Redesigning a minibinder against an archaeal pyridoxamine 5'-phosphate oxidase family protein

The binder covered a patch of this archaeal protein made up of a helix, the stretch of chain following it and part of the neighbouring strands, where hydrophobic side chains lay among many acidic ones. Both the structures and the verdicts on binding came from computation, and nothing was measured.

Target sequence: MKDSIEVRRYKERAHYDKETLYKILDNSLFCTISFCEKGTPFSIPMNFTRIDEYIYIHGSCETRIIKILSQGVEASVSITIPGNPVISKKLCDYSMNYSSSIIFGKFEPVNDKNEKLNFFIQMAKKFNPNDWENSEIPQEKDLENVCVLKMKLKDFSSKIRI

Starting binder, 93 residues: SEEERRELARRVRRFARRLVRVYGDPLFAAESALIIFSSAPSRERERIAREAAREVLAELGQAGNPAFERSAELYLEAFRRGRLSEAFAERLS

Folding the sequences together gives this model.
Amino acid sequence: MKDSIEVRRYKERAHYDKETLYKILDNSLFCTISFCEKGTPFSIPMNFTRIDEYIYIHGSCETRIIKILSQGVEASVSITIPGNPVISKKLCDYSMNYSSSIIFGKFEPVNDKNEKLNFFIQMAKKFNPNDWENSEIPQEKDLENVCVLKMKLKDFSSKIRI
Amino acid sequence: SEEERRELARRVRRFARRLVRVYGDPLFAAESALIIFSSAPSRERERIAREAAREVLAELGQAGNPAFERSAELYLEAFRRGRLSEAFAERLS
């Protein structure tokens, strides 16, 4: 097991199976993507959608973050679904319930028209499950003007406190 | 129920026709509608979506399009195995 994915503290909260990861990903609308550029750390919130063993993100092809991630830099993706605060008699024991996952890898471009369209439809189903069919279908030019990236769900861990 | 099956077929056809209007590409539209409306583990939904997409192709003079049938086999198998991203790559090659 890679050191970067290992949960070292409160190991009973650790989960390494895909079922747990997928539940967390499928019940969250955005993630935080972290990477370093020339020694400077960045953490950027982005919408995402899981399709099978990948997470997908998108943005304008001119956006700095999309350009950097398209180059295949090492990145981490953090997802947190907050629960309620846990109150204690001691102030230093205050805590919080949560479900969280972290994924490590590299994003790669999605260039296939069918894959791009499928991504936008799956995202729409996730965001607007009861009414996504009434939204306008993107034209081919719209698909060409947006950049879609994906990361394989290979190196990950989850942590749940309930 | 039979009404739920008919409603699914209508939704698939409607969406496929919209894709044809937007892209002008009946094969792409049929493939996309099939993928979008299929869900695992429902073999019934897959069959309904596939037949609905065939009907739209037939309306456009492409009944029995063998490229669609090859793509449908590829995508539906990939969907059942949770490997749809790999199917997109294979389709390109």
């Amino acid at each position: 097991m890679k050191d970067s994915i290992e949960v070292r503290r409160y190991k009973e909260r650790a989960h390494y199976d895909k079922e747990t990861l997928y539940k967390i990903l499928d019940n969250s609308l955005f993630c935080t993507i972290s990477f370093c550029e020339k020694g400077t750390p960045f953490s950027i919130p982005m919408n995402f959608t899981r399709i099978d063993e990948y997470i997908y993100i998108h943005g304008s092809c001119e956006t700095r973050i999309i350009k950097i991630l398209s180059q295949g830099v090492e990145a981490s993706v953090s997802i947190t679904i907050p629960g309620n605060p846990v109150i204690s008699k001691k102030l230093c024991d205050y805590s919080m319930n949560y479900s969280s996952s972290i994924i490590f890898g590299k994003f790669e471009p999605v260039n296939d028209k069918n894959e791009k369209l499928n991504f936008f439809i799956q995202m729409a189903k996730k965001f607007n499950p009861n009414d996504w069919e009434n939204s306008e279908i993107p034209q081919e030019k719209d698909l060409e003007n947006v950049c879609v990236l994906k990361m394989k769900l290979k190196d990950f861990s989850s942590k749940i406190r309930i | 129920s039979e009404e739920e099956r008919r409603e699914l077929a209508r939704r698939v056809r409607r969406f496929a026709r919209r894709l044809v209007r937007v892209y002008g590409d009946p094969l792409f539209a049929a493939e996309s509608a099939l993928i979008i409306f299929s869900s695992a583990p429902s073999r019934e939904r897959e069959r309904i979506a596939r037949e609905a997409a065939r009907e739209v192709l037939a309306e456009l003079g492409q009944a029995g399009n063998p490229a669609f049938e090859r793509s449908a086999e590829l995508y539906l198998e990939a969907f059942r195995r949770g490997r749809l991203s790999e199917a997109f790559a294979e389709r390109l090659s």

Every mutation below was in the binder, and each round was compared with the best design so far, the incumbent.

Round 1. Glu55Gln, Leu60Glu and Leu92Gln yielded a tighter predicted binder, and all were kept. Positions 55 and 60, in helix 3, had no steady target contact. In helix 5, Gln92 lay against target Asp112 as leucine had, but added a hydrogen bond. An amide suits a carboxylate neighbour, though its contribution was not isolated.

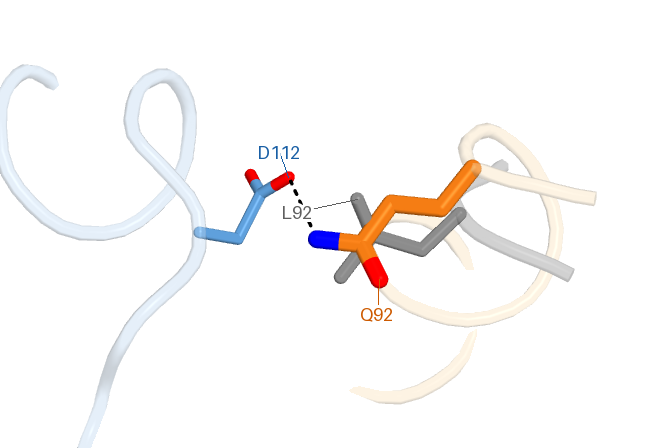
Leu92Gln beside target Asp112, with the old side chain gray, the new one orange and target residues blue. Only one of the repeated predictions is pictured each time, with dashes for its possible hydrogen bonds; the description keeps to bonds found in a majority of the models.

Round 2. Between the incumbent and the Arg18Ile, Arg83Leu variant, the incumbent was predicted to bind far better. Arg18, in helix 1, had hydrogen-bonded to the target backbone at Glu133 and Ser135 and rested on Ile137. Arg83, in helix 5, had formed a salt bridge with target Glu53. Hydrophobic side chains cannot supply those polar links, but the variant could not be placed reliably, so the cause stayed uncertain.

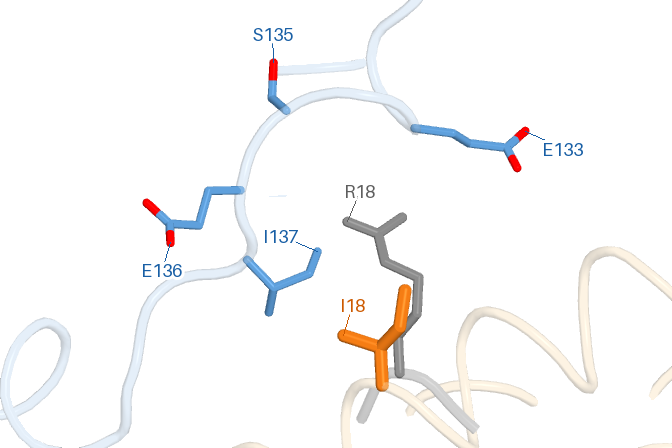
Arg18Ile with target Glu133, Ser135, Glu136 and Ile137.

Round 3. The outcome of Ala40Pro was a computed gain in binding, and it was kept. Neither residue at this loop position held a target contact, although binder Phe88 gained one with target Asp112. Proline may have stiffened the loop.

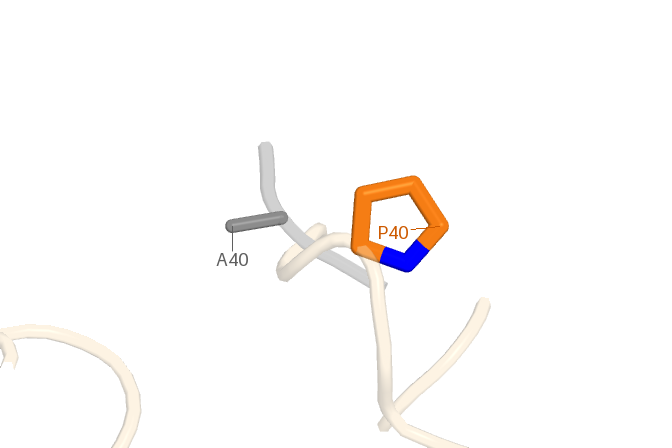
Ala40Pro, with no target residue near enough to draw.

Round 4. With Tyr75His and Ser85Met, the binder was predicted to underperform the incumbent badly. Ser85, in helix 5, had sat against target Tyr54 and hydrogen-bonded to Tyr56 and Glu115, whereas methionine only touched Glu115. Position 75, in helix 4, lost a faint contact with target Asn114. A small hydroxyl probably fitted that polar site better than methionine, but the mutations were not separated.

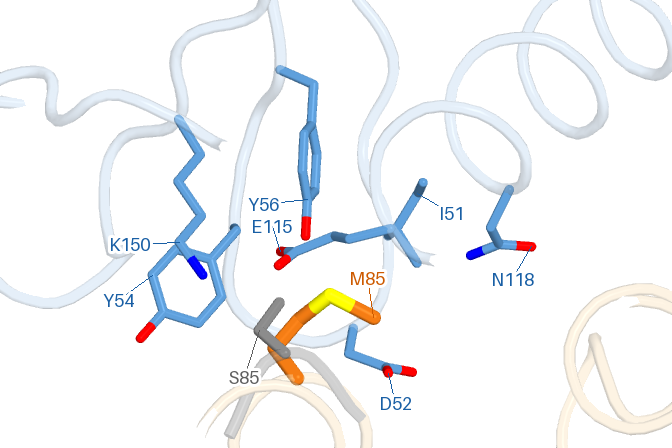
Ser85Met among target residues including Tyr54, Tyr56 and Glu115.

Round 5. Val12Thr and Phe79Ile seemed to help predicted binding and joined the incumbent. Neither position, in helices 1 and 4, steadily touched the target. Binder Ser32 and Ser85 even lost hydrogen bonds to target Asn114 and Tyr56, so the contacts did not explain the gain.

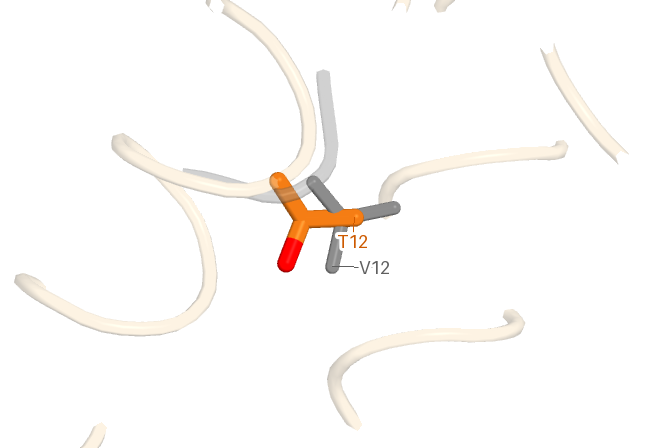
Val12Thr, with no target residue close enough to show.

Round 6. Given Phe15Leu and Phe28Leu, the binder was expected to bind more strongly, and both were carried forward. Phe15, in helix 1, had packed against target Ile121, Trp132 and Ile137, while leucine only grazed the last two. In helix 2, Leu28 kept target Asn114 but gave up Lys113 and Leu117. Meanwhile binder Tyr23 reached target Leu117, Ile36 reached Gln122, and Arg83 paired with Glu53, although Ser85 lost hydrogen bonds. The smaller side chains may have let their neighbours settle closer.

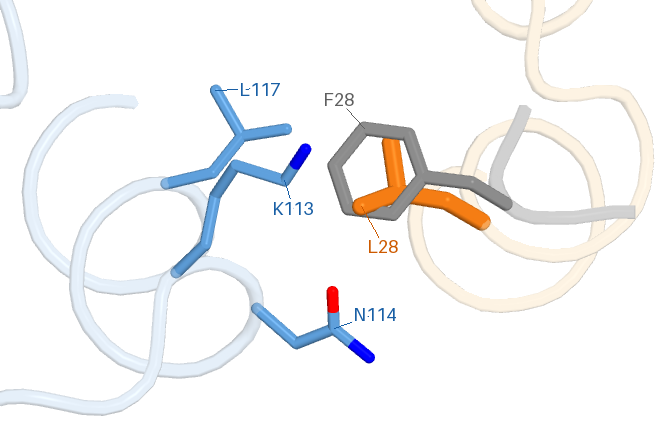
Phe28Leu with target Lys113, Asn114 and Leu117.

Round 7. Gln92Lys yielded a predicted binder equivalent to the incumbent and was not adopted. The hydrogen bond to target Asp112 became a salt bridge. Exposed charge pairs often add little, because water already solvates both partners well.

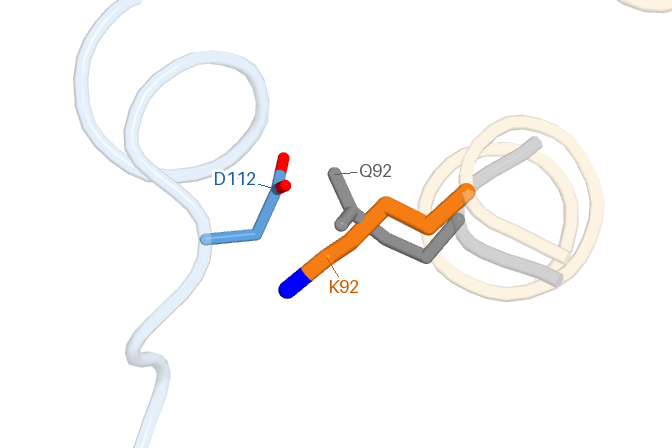
Gln92Lys next to target Asp112.

Round 8. Of the incumbent and the Arg18Val, Leu84Asn, Gln92Lys variant, the model strongly preferred the incumbent. Val18 still touched target Ile137 but could not bond to the backbone at Glu133 and Ser135. Asn84 retained its main-chain bond to target Asp52, while binder Arg83 lost Asp52 and Glu53. Since Gln92Lys alone had been neutral, suspicion fell on the other two, especially the loss of Arg18.

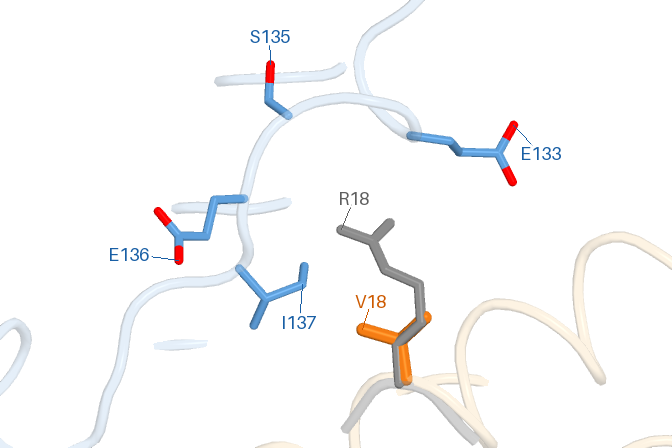
Arg18Val with target Glu133, Ser135, Glu136 and Ile137.

Round 9. The outcome of Leu15Phe and Glu86Gln was a predicted loss of binding. Phe15 regained its packing on target Ile121, Trp132 and Ile137, and Gln86, in helix 5, replaced a like-charge approach to target Glu53 with a hydrogen bond. Both looked helpful locally, but binder Leu19 and Tyr23 lost target Leu117. The larger ring may have propped helix 1 away, consistent with round 6.

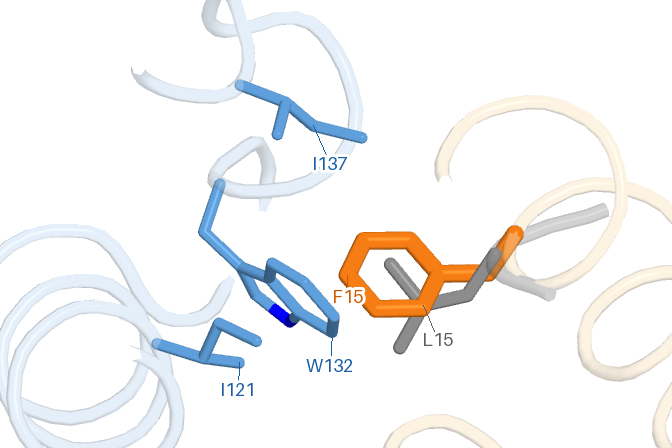
Leu15Phe with target Ile121, Trp132 and Ile137.

Round 10. Carrying Phe37Arg, the binder underperformed the incumbent in the prediction. This helix 2 position traded packing on target Trp132 for a salt bridge with Glu133, and binder Arg11 lost its own bridge to that glutamate. The design apparently gave up an aromatic contact merely to swap one arginine partner for another.

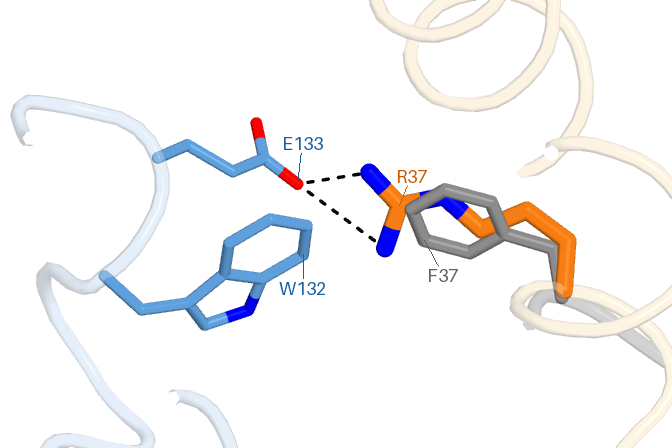
Phe37Arg beside target Trp132 and Glu133.

Round 11. Phe88Glu seemed to hurt computed binding severely. The ring, in helix 5, had lain across target Asn114, Glu115 and Asn118. Glutamate touched only Glu115, putting like charges together, and binder Arg83 lost Asp52 and Glu53. Lost packing and repulsion probably both contributed.

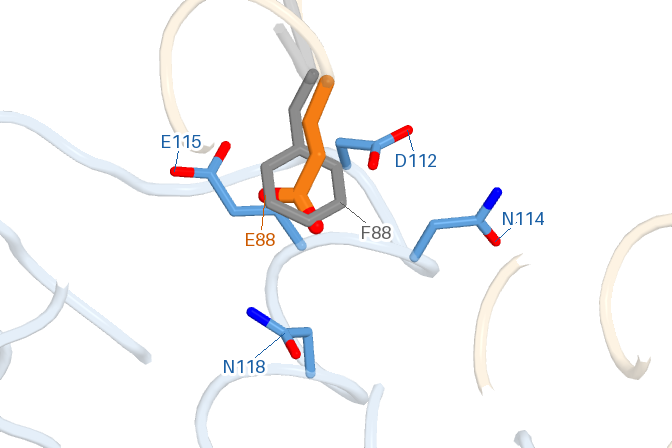
Phe88Glu with target Asp112, Asn114, Glu115 and Asn118.

Round 12. With Leu19Gln, Phe37Tyr and Leu84Ile, the binder was expected to bind much less strongly. Leu19, in helix 1, had packed between target Leu117 and Ile137, Phe37 had touched Trp132, and the Leu84 backbone had bonded to Asp52. No trustworthy arrangement emerged for the variant. A polar glutamine between hydrophobic residues was a plausible cause, but only one of several.

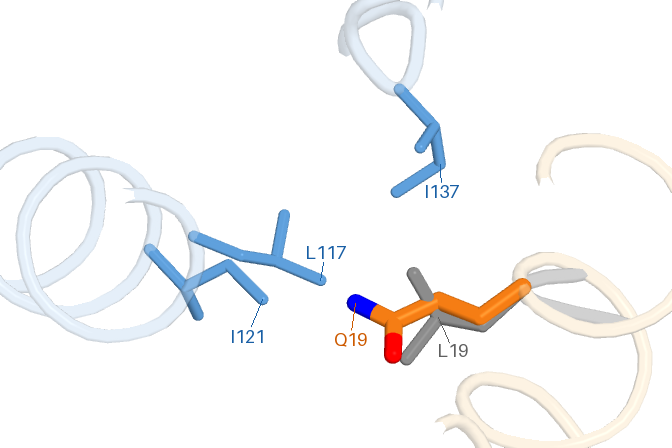
Leu19Gln with target Leu117, Ile121 and Ile137, the variant laid onto the earlier design's pose.

Round 13. Ala78Ile and Phe88His yielded a far looser predicted binder. Ala78, in helix 4, had just brushed target Asp52, and neither new residue held a steady contact. Histidine is aromatic but smaller and more polar than phenylalanine. Alongside round 11, this suggested that position 88 needed a hydrophobic ring, though Ile78 may have shared the blame.

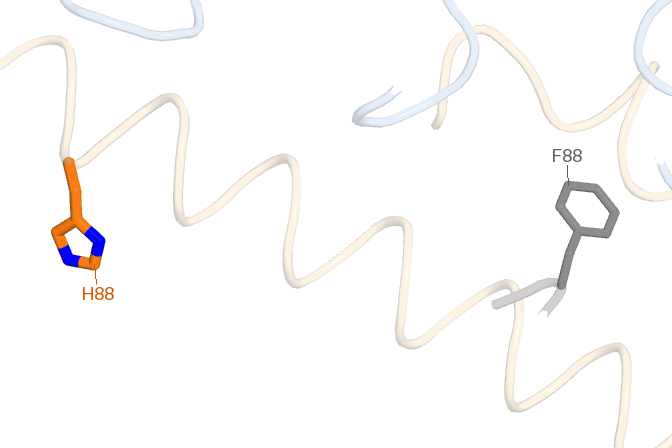
Phe88His, with the old binder laid onto the new pose and no target residue near enough to draw.

Round 14. Against the Leu19Phe, Leu28Met, Gln92Gly variant, the incumbent was the better predicted binder. Phe19 and Met28 kept the target partners the leucines had, but glycine abandoned Asp112, and binder Tyr23 and Ile36 lost target Gln139 and Gln122. Either extra bulk or the missing side chain could have been responsible.

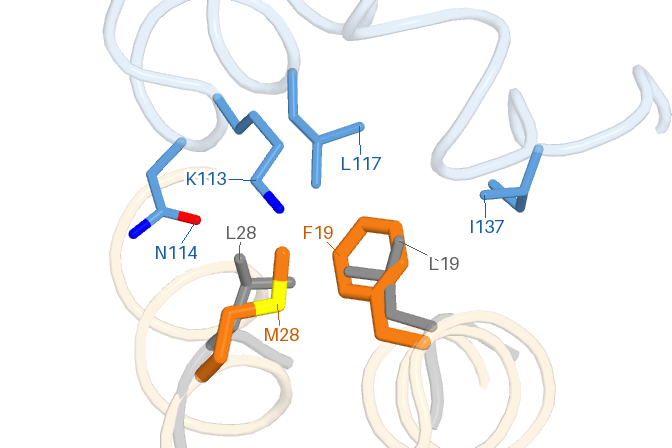
Leu19Phe and Leu28Met with target Lys113, Asn114, Leu117 and Ile137.

Round 15. The outcome of Leu19Tyr and Leu28Ile was a large predicted loss. Tyr19 still touched target Leu117 and Ile137, and Ile28 still touched Asn114, while binder Ile36 again lost target Gln122. The contacts hardly explained so large a drop, though a bulky ring with a hydroxyl may have fitted poorly at 19.

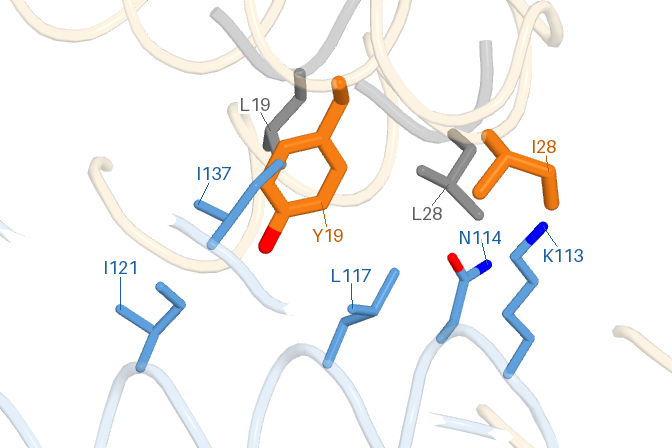
Leu19Tyr and Leu28Ile with target Lys113, Asn114, Leu117, Ile121 and Ile137.

Round 16. With Val22Ile and Gly82Lys, the modelled binder fell behind the incumbent. Ile22, in helix 1, met target Ile137 and Gln139 just as valine had. Lys82, in a loop, leaned on target Asp52, while binder Arg83 neared the like-charged target Lys18 and Ser85 switched its hydrogen bond from Tyr56 to Lys150. Replacing the flexible glycine may have shifted the start of helix 5.

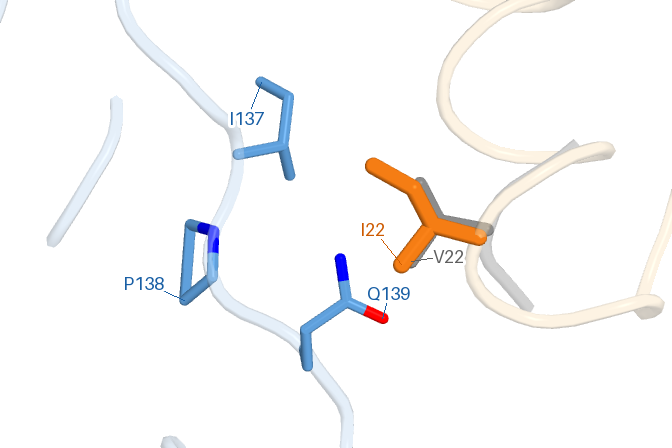
Val22Ile with target Ile137, Pro138 and Gln139.

The best design was the one from round 6, combining Val12Thr, Phe15Leu, Phe28Leu, Ala40Pro, Glu55Gln, Leu60Glu, Phe79Ile and Leu92Gln. Its interface was modelled with confidence, and it was predicted to bind far better than the start.

Final binder: SEEERRELARRTRRLARRLVRVYGDPLLAAESALIIFSSPPSRERERIAREAARQVLAEEGQAGNPAFERSAELYLEAIRRGRLSEAFAERQS

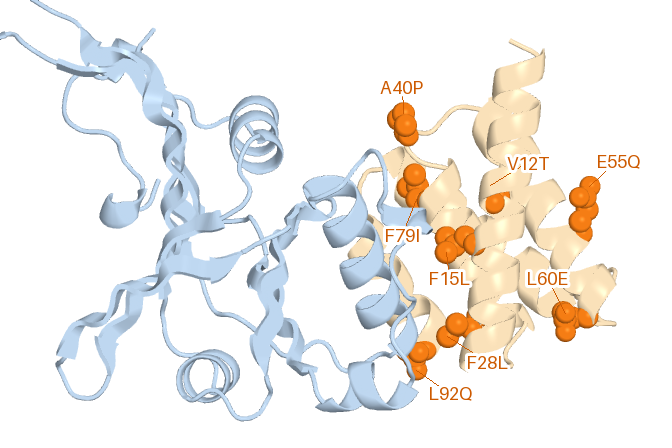
The final complex, with the target pale blue, the binder pale orange and side chains differing from the start as orange spheres.

For this target, the predictions favored a hydrophobic centre with polar anchors around it. Binder Leu19, Val22 and Tyr23 covered target Ile137, with Leu19 and Tyr23 also reaching Leu117, while Ile36 and Phe37 covered Trp132. Leucines at 15 and 28 were preferred as a pair to phenylalanines, and phenylalanine at 88 suited the target helix around Glu115.

The favored anchors were Arg18 against the target backbone, Arg11 at Glu133, Arg83 at Glu53, a small hydroxyl at 85, and glutamine or lysine at 92 facing Asp112. Of these positions, only 92 was mutated alone. The clearest things to avoid were acid at 88 and arginine at 37. Grouped mutations also argued, less firmly, against aliphatic residues at 18 and polar or aromatic ones at 19.